# Fitting a minibinder to a Streptomyces ASPIC/UnbV domain-containing protein

An exposed strand poses two chemical problems for a binder: its backbone offers hydrogen bonds that require close alignment, and its side chains need compatible neighbours. On this ASPIC/UnbV domain-containing protein from Streptomyces, those side chains are a mixture of hydrophobic and charged groups. All structures and outcomes described here are computational predictions, and none comes from an assay.

Target sequence: MGAGSFGQEHRLKAANSTWTRATLLTAGEFSGNQKWDLMVRWSDGELDNYVGTSASALGAEARIQNPNGLGTHNAVMTTGNFTADHRTDDLVVRWSDGETTMYADTGKNTLGTEQNLVPHA

Starting 67-residue minibinder: DYEDRRAFKAAVVKLRRRLKARFGPLVRVIGAALARDDNGDKFVVAVVRLDGLPSLVSYPLSAFQNQ

Predicted starting complex, target first:
């Protein structure tokens, strides 16, 4: 039981209505420069990468996908390393119908090459 | 990688428990991710709602490993 202390907590963004709409988060190296990024899926299907996110500061926003209908069906989003022998740069998405898609070599401001890992049920 | 995912899942469980103990049962951790800074130090980034609008917060992973 931690003494109830969160003395190492950093507020990256103060409370505001924007974060009500965040549905999924994952972190990885999507920029190819050894900086860690935060990828956020929003409830309208928008996908943003926050380049160079640290414990004390949210990185710069880079839009990966505009709001879109398909993105609203993203049930699980995680970072994988299936195409490199070092830190992650693949995005793995499980859709609400059970399909699983990998976007290999996701980086910069774009999704990578799509591969269907598990078809929908 | 496996060890990180396991530590991350445990950290989120502890975060939820500690926030509920401190702020009551309506607290939500809406989403979370395990991240690393430029030095390789691991931290948890979370969207947390205590009693109003959610905020984006971070915690060093070690805060949940040393009880």
């Amino acid at each position: 039981m931690g003494a109830g202390s969160f003395g190492q907590e950093h507020r990256l963004k103060a409370a505001n209505s924007t974060w009500t709409r965040a549905t999924l988060l994952t972190a990885g190296e999507f920029s190819g420069n050894q900086k860690w990024d935060l990828m956020v899926r929003w409830s309208d299907g928008e996908l943003d990468n926050y380049v160079g996110t640290s414990a004390s500061a949210l990185g710069a926003e880079a839009r990966i996908q505009n709001p879109n209908g398909l993105g609203t069906h993203n049930a699980v989003m995680t970072t994988g390393n299936f195409t490199a022998d070092h830190r992650t740069d693949d995005l793995v998405v499980r859709w609400s119908d059970g399909e699983t898609t990998m976007y290999a070599d996701t980086g910069k401001n774009t999704l990578g090459t799509e591969q269907n890992l598990v078809p929908h049920a | 990688d496996y060890e990180d995912r396991r530590a991350f899942k445990a950290a989120v469980v502890k975060l939820r428990r500690r926030l509920k103990a401190r702020f009551g049962p309506l607290v939500r951790v809406i989403g979370a991710a395990l991240a690393r800074d430029d030095n390789g130090d691991k931290f948890v980034v979370a969207v947390v709602r205590l009693d109003g609008l959610p905020s984006l917060v971070s915690y060093p992973l070690s805060a949940f490993q040393n009880q």

The binder's third strand makes backbone hydrogen bonds with target H10, L12, K13 and N16, while its first helix rests on target F6. Each design adds substitutions to the running best, initially this starting sequence.

## Design 1: R36L and Y59R

With R36L and Y59R, the binder is predicted to bind more weakly than the running best. Leucine at binder position 36 keeps the contact with target W36. In the third strand, R59 gains a salt bridge to target E9 and a hydrogen bond to target Q8, but gives up tyrosine's packing against target F6. Lost aromatic packing may outweigh the polar gains.

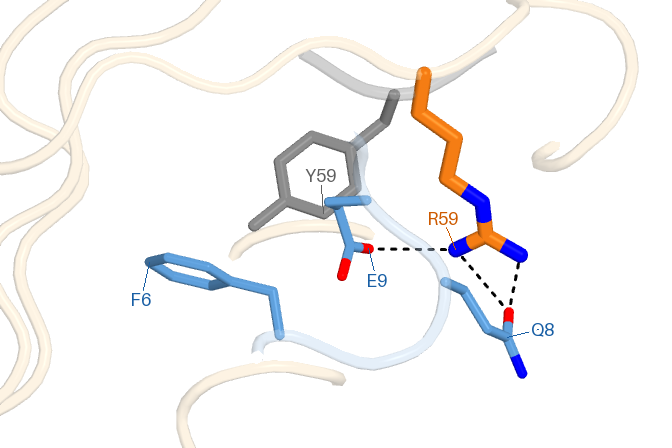
Y59R near target F6, Q8 and E9, with the old side chain gray, the new one orange and target residues blue. Only one of the repeated predictions is pictured each time, with dashes for its possible hydrogen bonds; a bond that most other predictions lack is treated as absent in the text.

## Design 2: L56I and S58A

If L56I and S58A are made, the binder is expected to bind far worse. In the running best, L56 lies against target L12, K13, W19 and L58, and S58 hydrogen-bonds to the backbone of target A55. The variant cannot be placed reliably, but branching nearer the backbone and losing a hydroxyl could each disturb this strand.

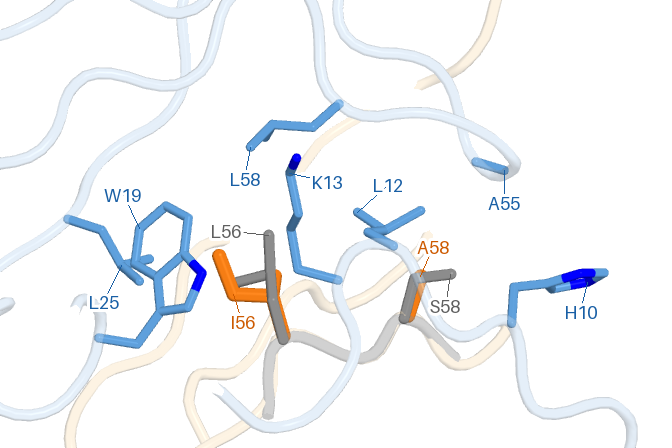
L56I and S58A with target H10, L12, K13, W19, L25, A55 and L58.

## Design 3: R36Y and L56W

Swapped into the running best, R36Y and L56W impair predicted binding. Binder Y36 still meets target W36. Binder W56 retains leucine's contacts and also reaches target A22, L25 and V40, yet binder A33, V47 and S55 lose some packing. The bulky indole may hold its neighbours away from the target.

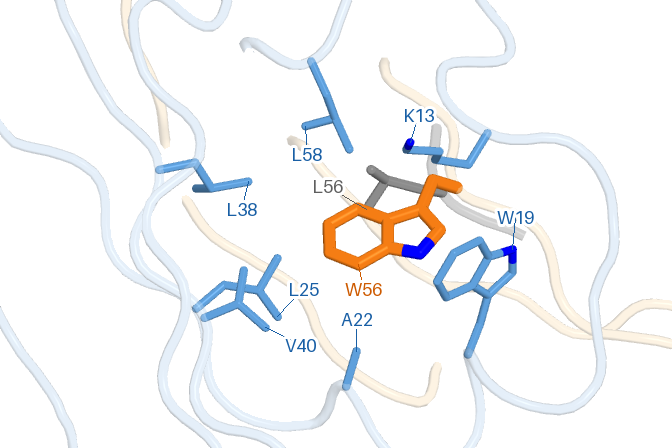
L56W with target K13, W19, A22, L25, L38, V40 and L58.

## Design 4: R18K and Y59I

Against the running best, R18K and Y59I are predicted to give a far poorer binder. Both original side chains touch target F6, and Y59 also hydrogen-bonds to target E9. No dependable complex emerges, so a weakened hold on this target loop is only an inference.

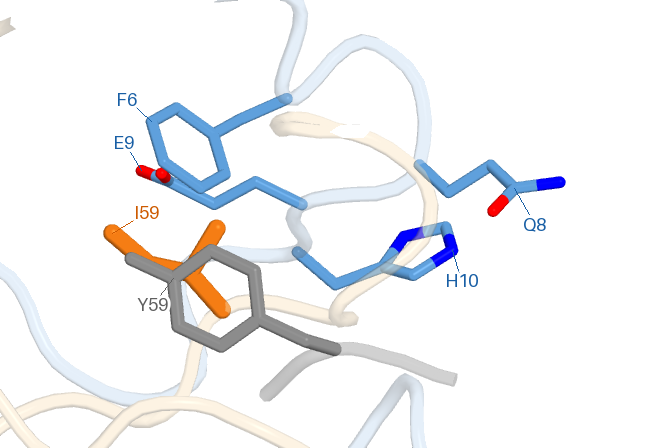
Y59I, laid onto the earlier design's pose, with target F6, Q8, E9 and H10.

## Design 5: R36E and V47L

Relative to the running best, R36E and V47L leave the modelled association about the same. Binder position 36 touches target W36 despite the charge reversal. In the second strand, L47 keeps target W19 but loses target L25, while binder Y59 loses its hydrogen bond to target E9. These changes appear tolerable together, but neither substitution is carried forward.

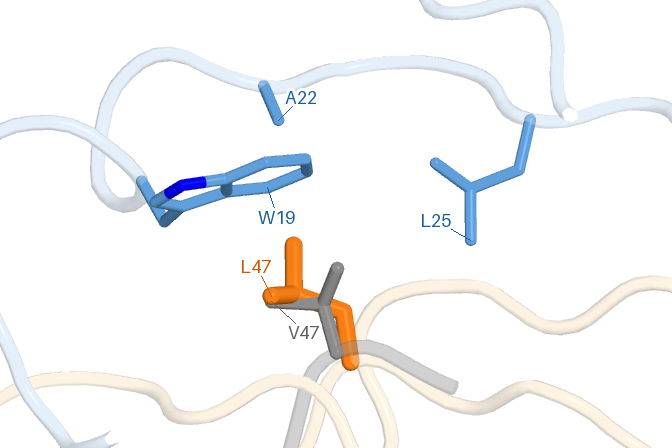
V47L with target W19, A22 and L25.

## Design 6: V45M and S58I

Introducing V45M and S58I greatly lowers predicted affinity. Binder V45 and S58 sit on neighbouring strands and both touch target L12. The new arrangement is uncertain, but larger side chains may crowd this space, and isoleucine lacks a hydroxyl to offer the backbone of target A55.

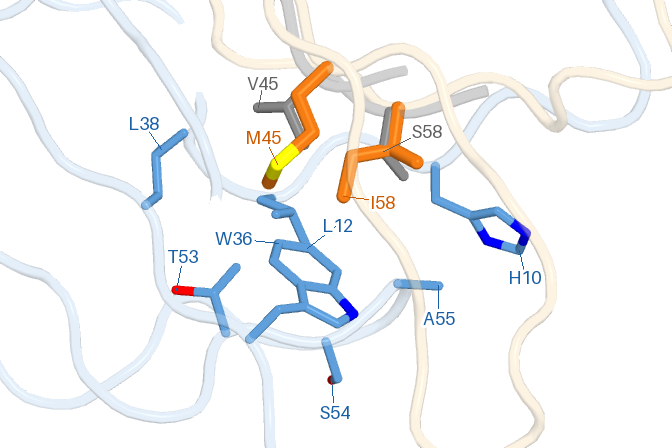
S58I and V45M with target H10, L12, W36, L38, T53, S54 and A55.

## Design 7: A35Y and P54L

With A35Y and P54L, the binder is predicted to bind much more weakly. Binder A35, in the first strand, only grazes target A27, while P54, in the third, fits against target W19 and T20. Added bulk at either site may obstruct docking, although there is no trustworthy structure to show it.

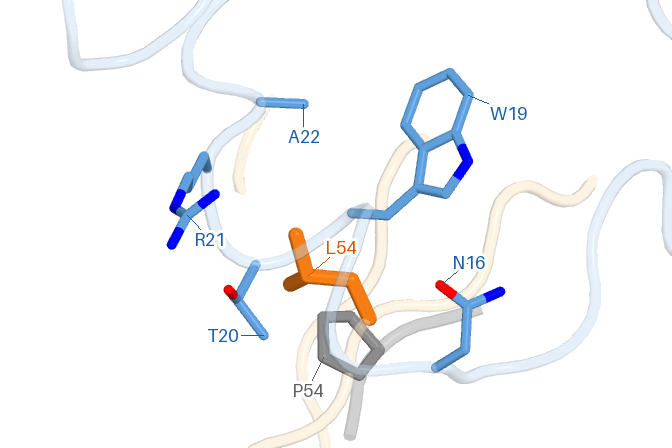
P54L with target N16, W19, T20, R21 and A22.

## Design 8: P54S and V57R

If P54S and V57R are made, the binder is expected to bind far better. Serine preserves proline's backbone hydrogen bond with target N16 and its packing against target W19 and T20. Where valine simply touches target E9, R57 adds a salt bridge, as does binder R22. This charge pairing plausibly outweighs repulsion from nearby target R11, though serine may also contribute. Both substitutions enter the running best.

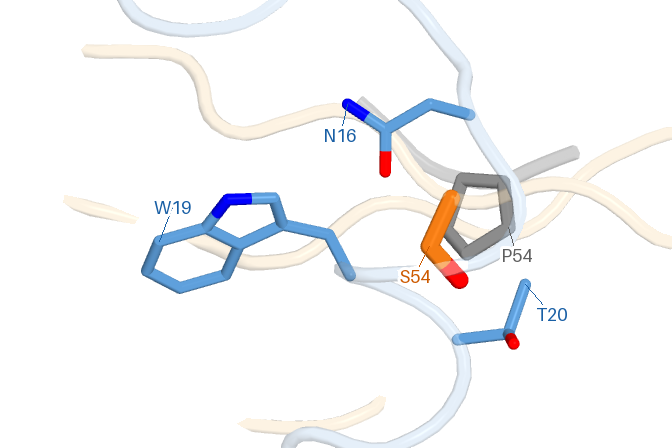
P54S with target N16, W19 and T20.

## Design 9: R18F and F23E

Swapped into the running best, R18F and F23E boost predicted binding. In the first helix, F18 gives target F6 an aromatic partner, although binder L19 loses contact with that ring. Binder position 23, previously without a steady partner, now forms a salt bridge to target R11 despite lying near the like-charged target E9. Either change could explain the gain, and both are carried forward.

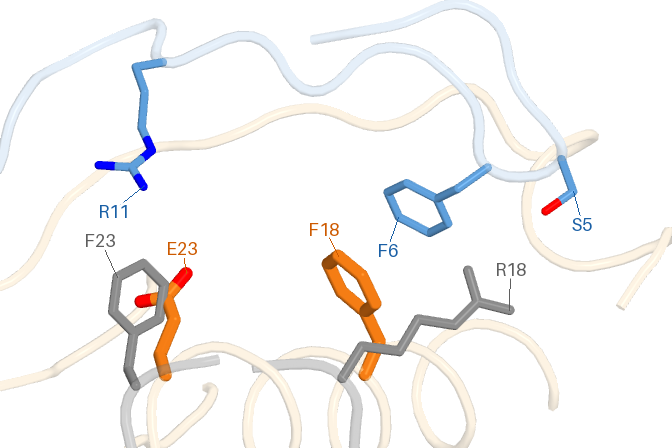
R18F and F23E with target S5, F6 and R11.

## Design 10: R36E and P60D

Against the running best, R36E and P60D are predicted to give a poorer binder. Binder E36 maintains contact with target W36, but D60 only brushes target Q8 and A55, whereas proline packs against Q8. Since R36E appears tolerated in design 5, suspicion falls on P60D, though the backgrounds differ.

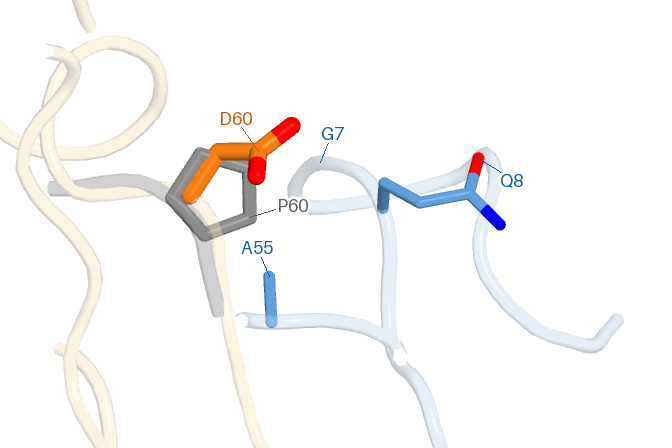
P60D with target G7, Q8 and A55.

## Design 11: F43L and L56W

Relative to the running best, F43L and L56W greatly weaken the modelled association. Binder L43 retains packing against target S54 and A55. Binder W56 reaches target A22, V40, W42 and Y50 but stops packing against target L12, and binder V47, S55 and S58 lose contacts. As in design 3, tryptophan seems to fit at its neighbours' expense.

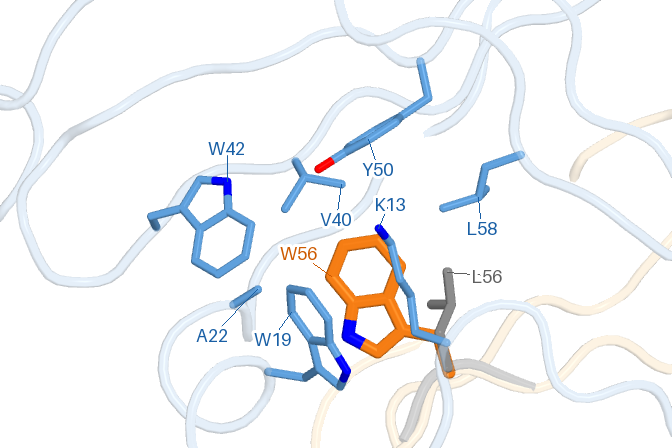
L56W with target K13, W19, A22, V40, W42, Y50 and L58.

## Design 12: A32L and L56F

Introducing A32L and L56F sharply lowers predicted affinity. Binder A32 lies just within reach of target L25, and L56 occupies the hydrophobic patch around target L12 and W19. The variant's placement is unresolved, but a rigid ring may fit that patch poorly, or L32 may crowd the interface.

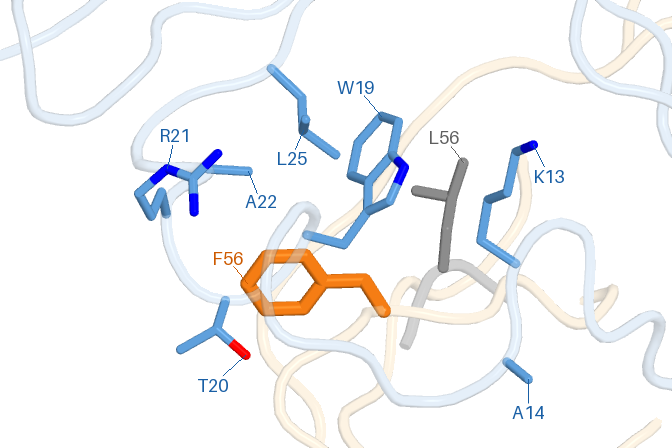
L56F, laid onto the earlier design's pose, with target K13, A14, W19, T20, R21, A22 and L25.

## Design 13: A33G and R57K

With A33G and R57K, the binder is predicted to bind much more weakly. Glycine removes the methyl group lying against target L25 and T26 and may loosen the binder's first strand. Lysine keeps the salt bridge to target E9 but loses arginine's packing against target R11. Preserving the charge pair is not enough here.

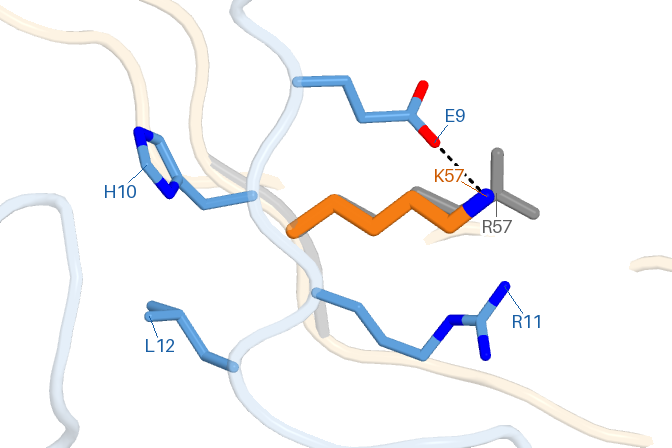
R57K with target E9, H10, R11 and L12.

## Design 14: S54Y and R57H

If S54Y and R57H are made, the binder is expected to bind far worse. Binder S54 sits against target T20, where tyrosine may be too large. Histidine, shorter than arginine and mostly neutral, is unlikely to sustain the salt bridge to target E9. Without a reliable model of the complex, both explanations are tentative.

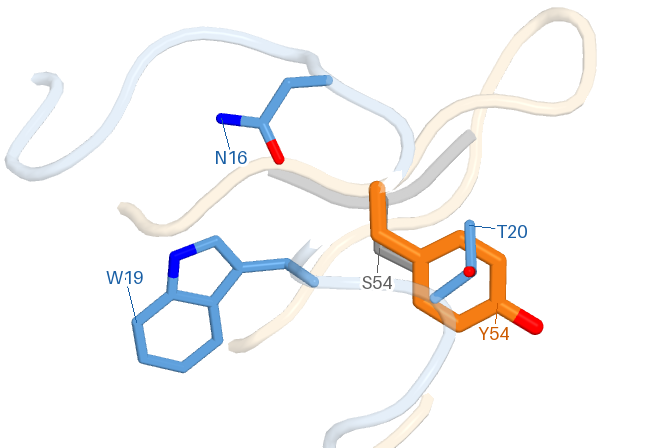
S54Y with target N16, W19 and T20.

## Design 15: E23D and R36I

Swapped into the running best, E23D and R36I impair predicted binding. Binder I36 still touches target W36, but D23 loses the salt bridge to target R11. Aspartate is one methylene shorter than glutamate and probably cannot span the gap from the helix.

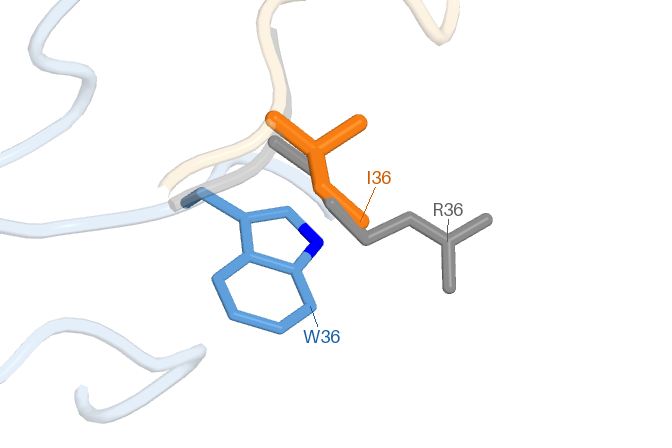
R36I with target W36.

## Design 16: Y59F and A63S

Against the running best, Y59F and A63S are predicted to give a poorer binder. Binder F59 touches target F6 and E9 but cannot hydrogen-bond to the latter. In the second helix, S63 only skims the target's N-terminal residues, much as alanine does. The missing hydroxyl may matter, but design 5 loses the same bond without evident cost, so the cause is unsettled.

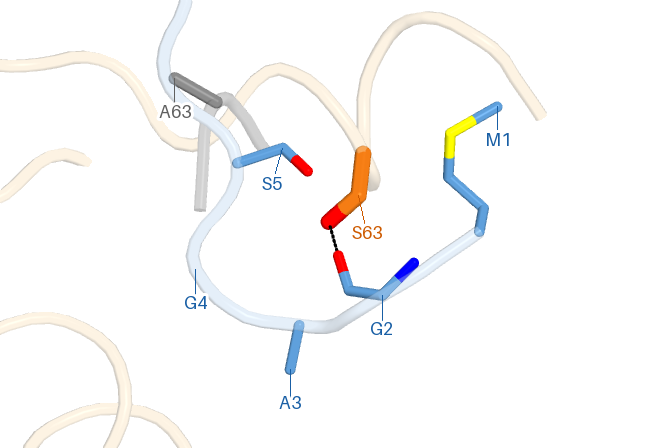
A63S, with the old binder laid onto the new pose, beside target M1, G2, A3, G4 and S5.

## Design 17: R22K and L56V

Relative to the running best, R22K and L56V weaken the modelled association. Binder K22 loses the salt bridge to target E9. Binder V56 preserves the backbone pairing but no longer reaches target L38 or L58. Both replacements appear too short for their predecessors' roles.

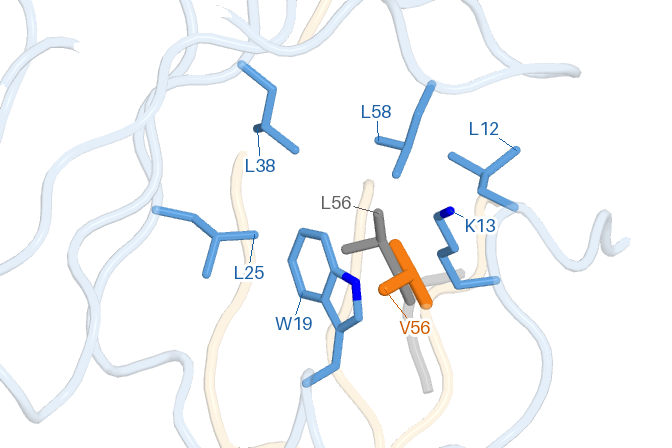
L56V with target L12, K13, W19, L25, L38 and L58.

## Design 18: F64L and Q67E

Introducing F64L and Q67E lowers predicted affinity. Binder L64 gains contact with target F6, while the terminal E67 loses glutamine's hydrogen bond to target S5. That loss may contribute, or F64, which has no steady target contact, may support the binder's own fold.

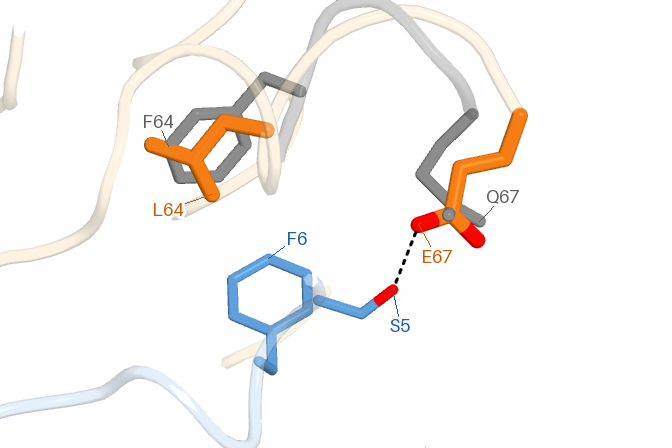
Q67E and F64L with target S5 and F6.

## Design 19: R57Y and S58W

With R57Y and S58W, the binder is predicted to bind much more weakly. Binder Y57 still touches target E9 and R11 but forms no salt bridge. Binder W58 keeps the backbone pairing with target H10 and adds packing there, yet loses the hydrogen bond to target A55. Aromatic surface seems a poor replacement for these polar interactions.

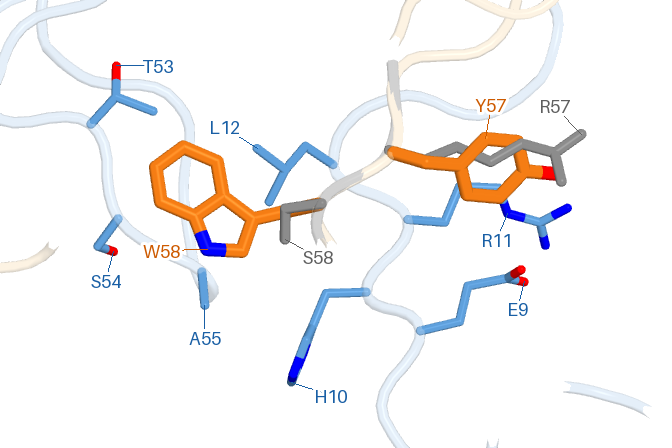
S58W and R57Y with target E9, H10, R11, L12, T53, S54 and A55.

## What this target wants from a binder

The overall best is design 9, which carries R18F, F23E, P54S and V57R and is predicted to bind far better than the start.

Final sequence: DYEDRRAFKAAVVKLRRFLKAREGPLVRVIGAALARDDNGDKFVVAVVRLDGLSSLRSYPLSAFQNQ

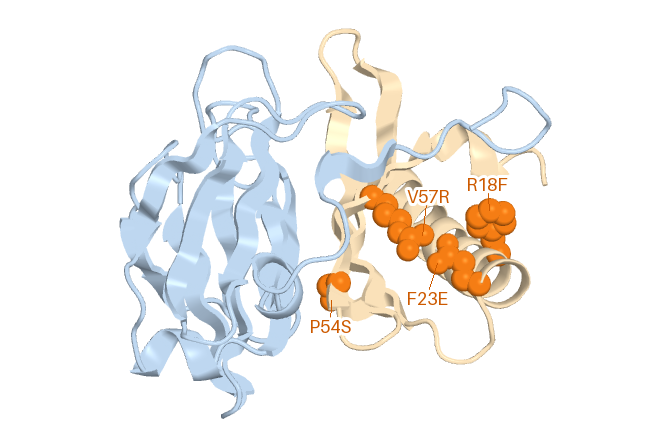
The final complex, with the target pale blue, the binder pale orange and the side chains changed by R18F, F23E, P54S and V57R as orange spheres.

The predictions favor an interface built around the binder's third strand, with backbone hydrogen bonds from positions 54, 56 and 58. Because every design changes two residues, individual preferences remain inferences. Leucine appears best at 56, reaching target L12, W19, L38 and L58 without displacing its neighbours. Serine suits 54, close against target T20, and 58, where it hydrogen-bonds to the backbone of target A55.

Around this strand, the predictions favor long, complementary charged side chains: binder R22 and R57 for target E9, and binder E23 for target R11. They also favor binder F18 against target F6, A33 against target L25 and T26, and P60 against target Q8, with binder Y59 and Q67 hydrogen-bonding to target E9 and S5. Binder F43, V45 and V47 supply nonpolar packing from the second strand. Binder position 36 touches target W36 with every side chain tried, though no design that changes it improves.

The changes to avoid are bulky residues at binder positions 54 and 58, aromatic or beta-branched residues at 56, glycine at 33, and shortened side chains in the charged cluster. Touching more of the target does not by itself improve predicted binding, especially when close packing or polar interactions are lost in exchange.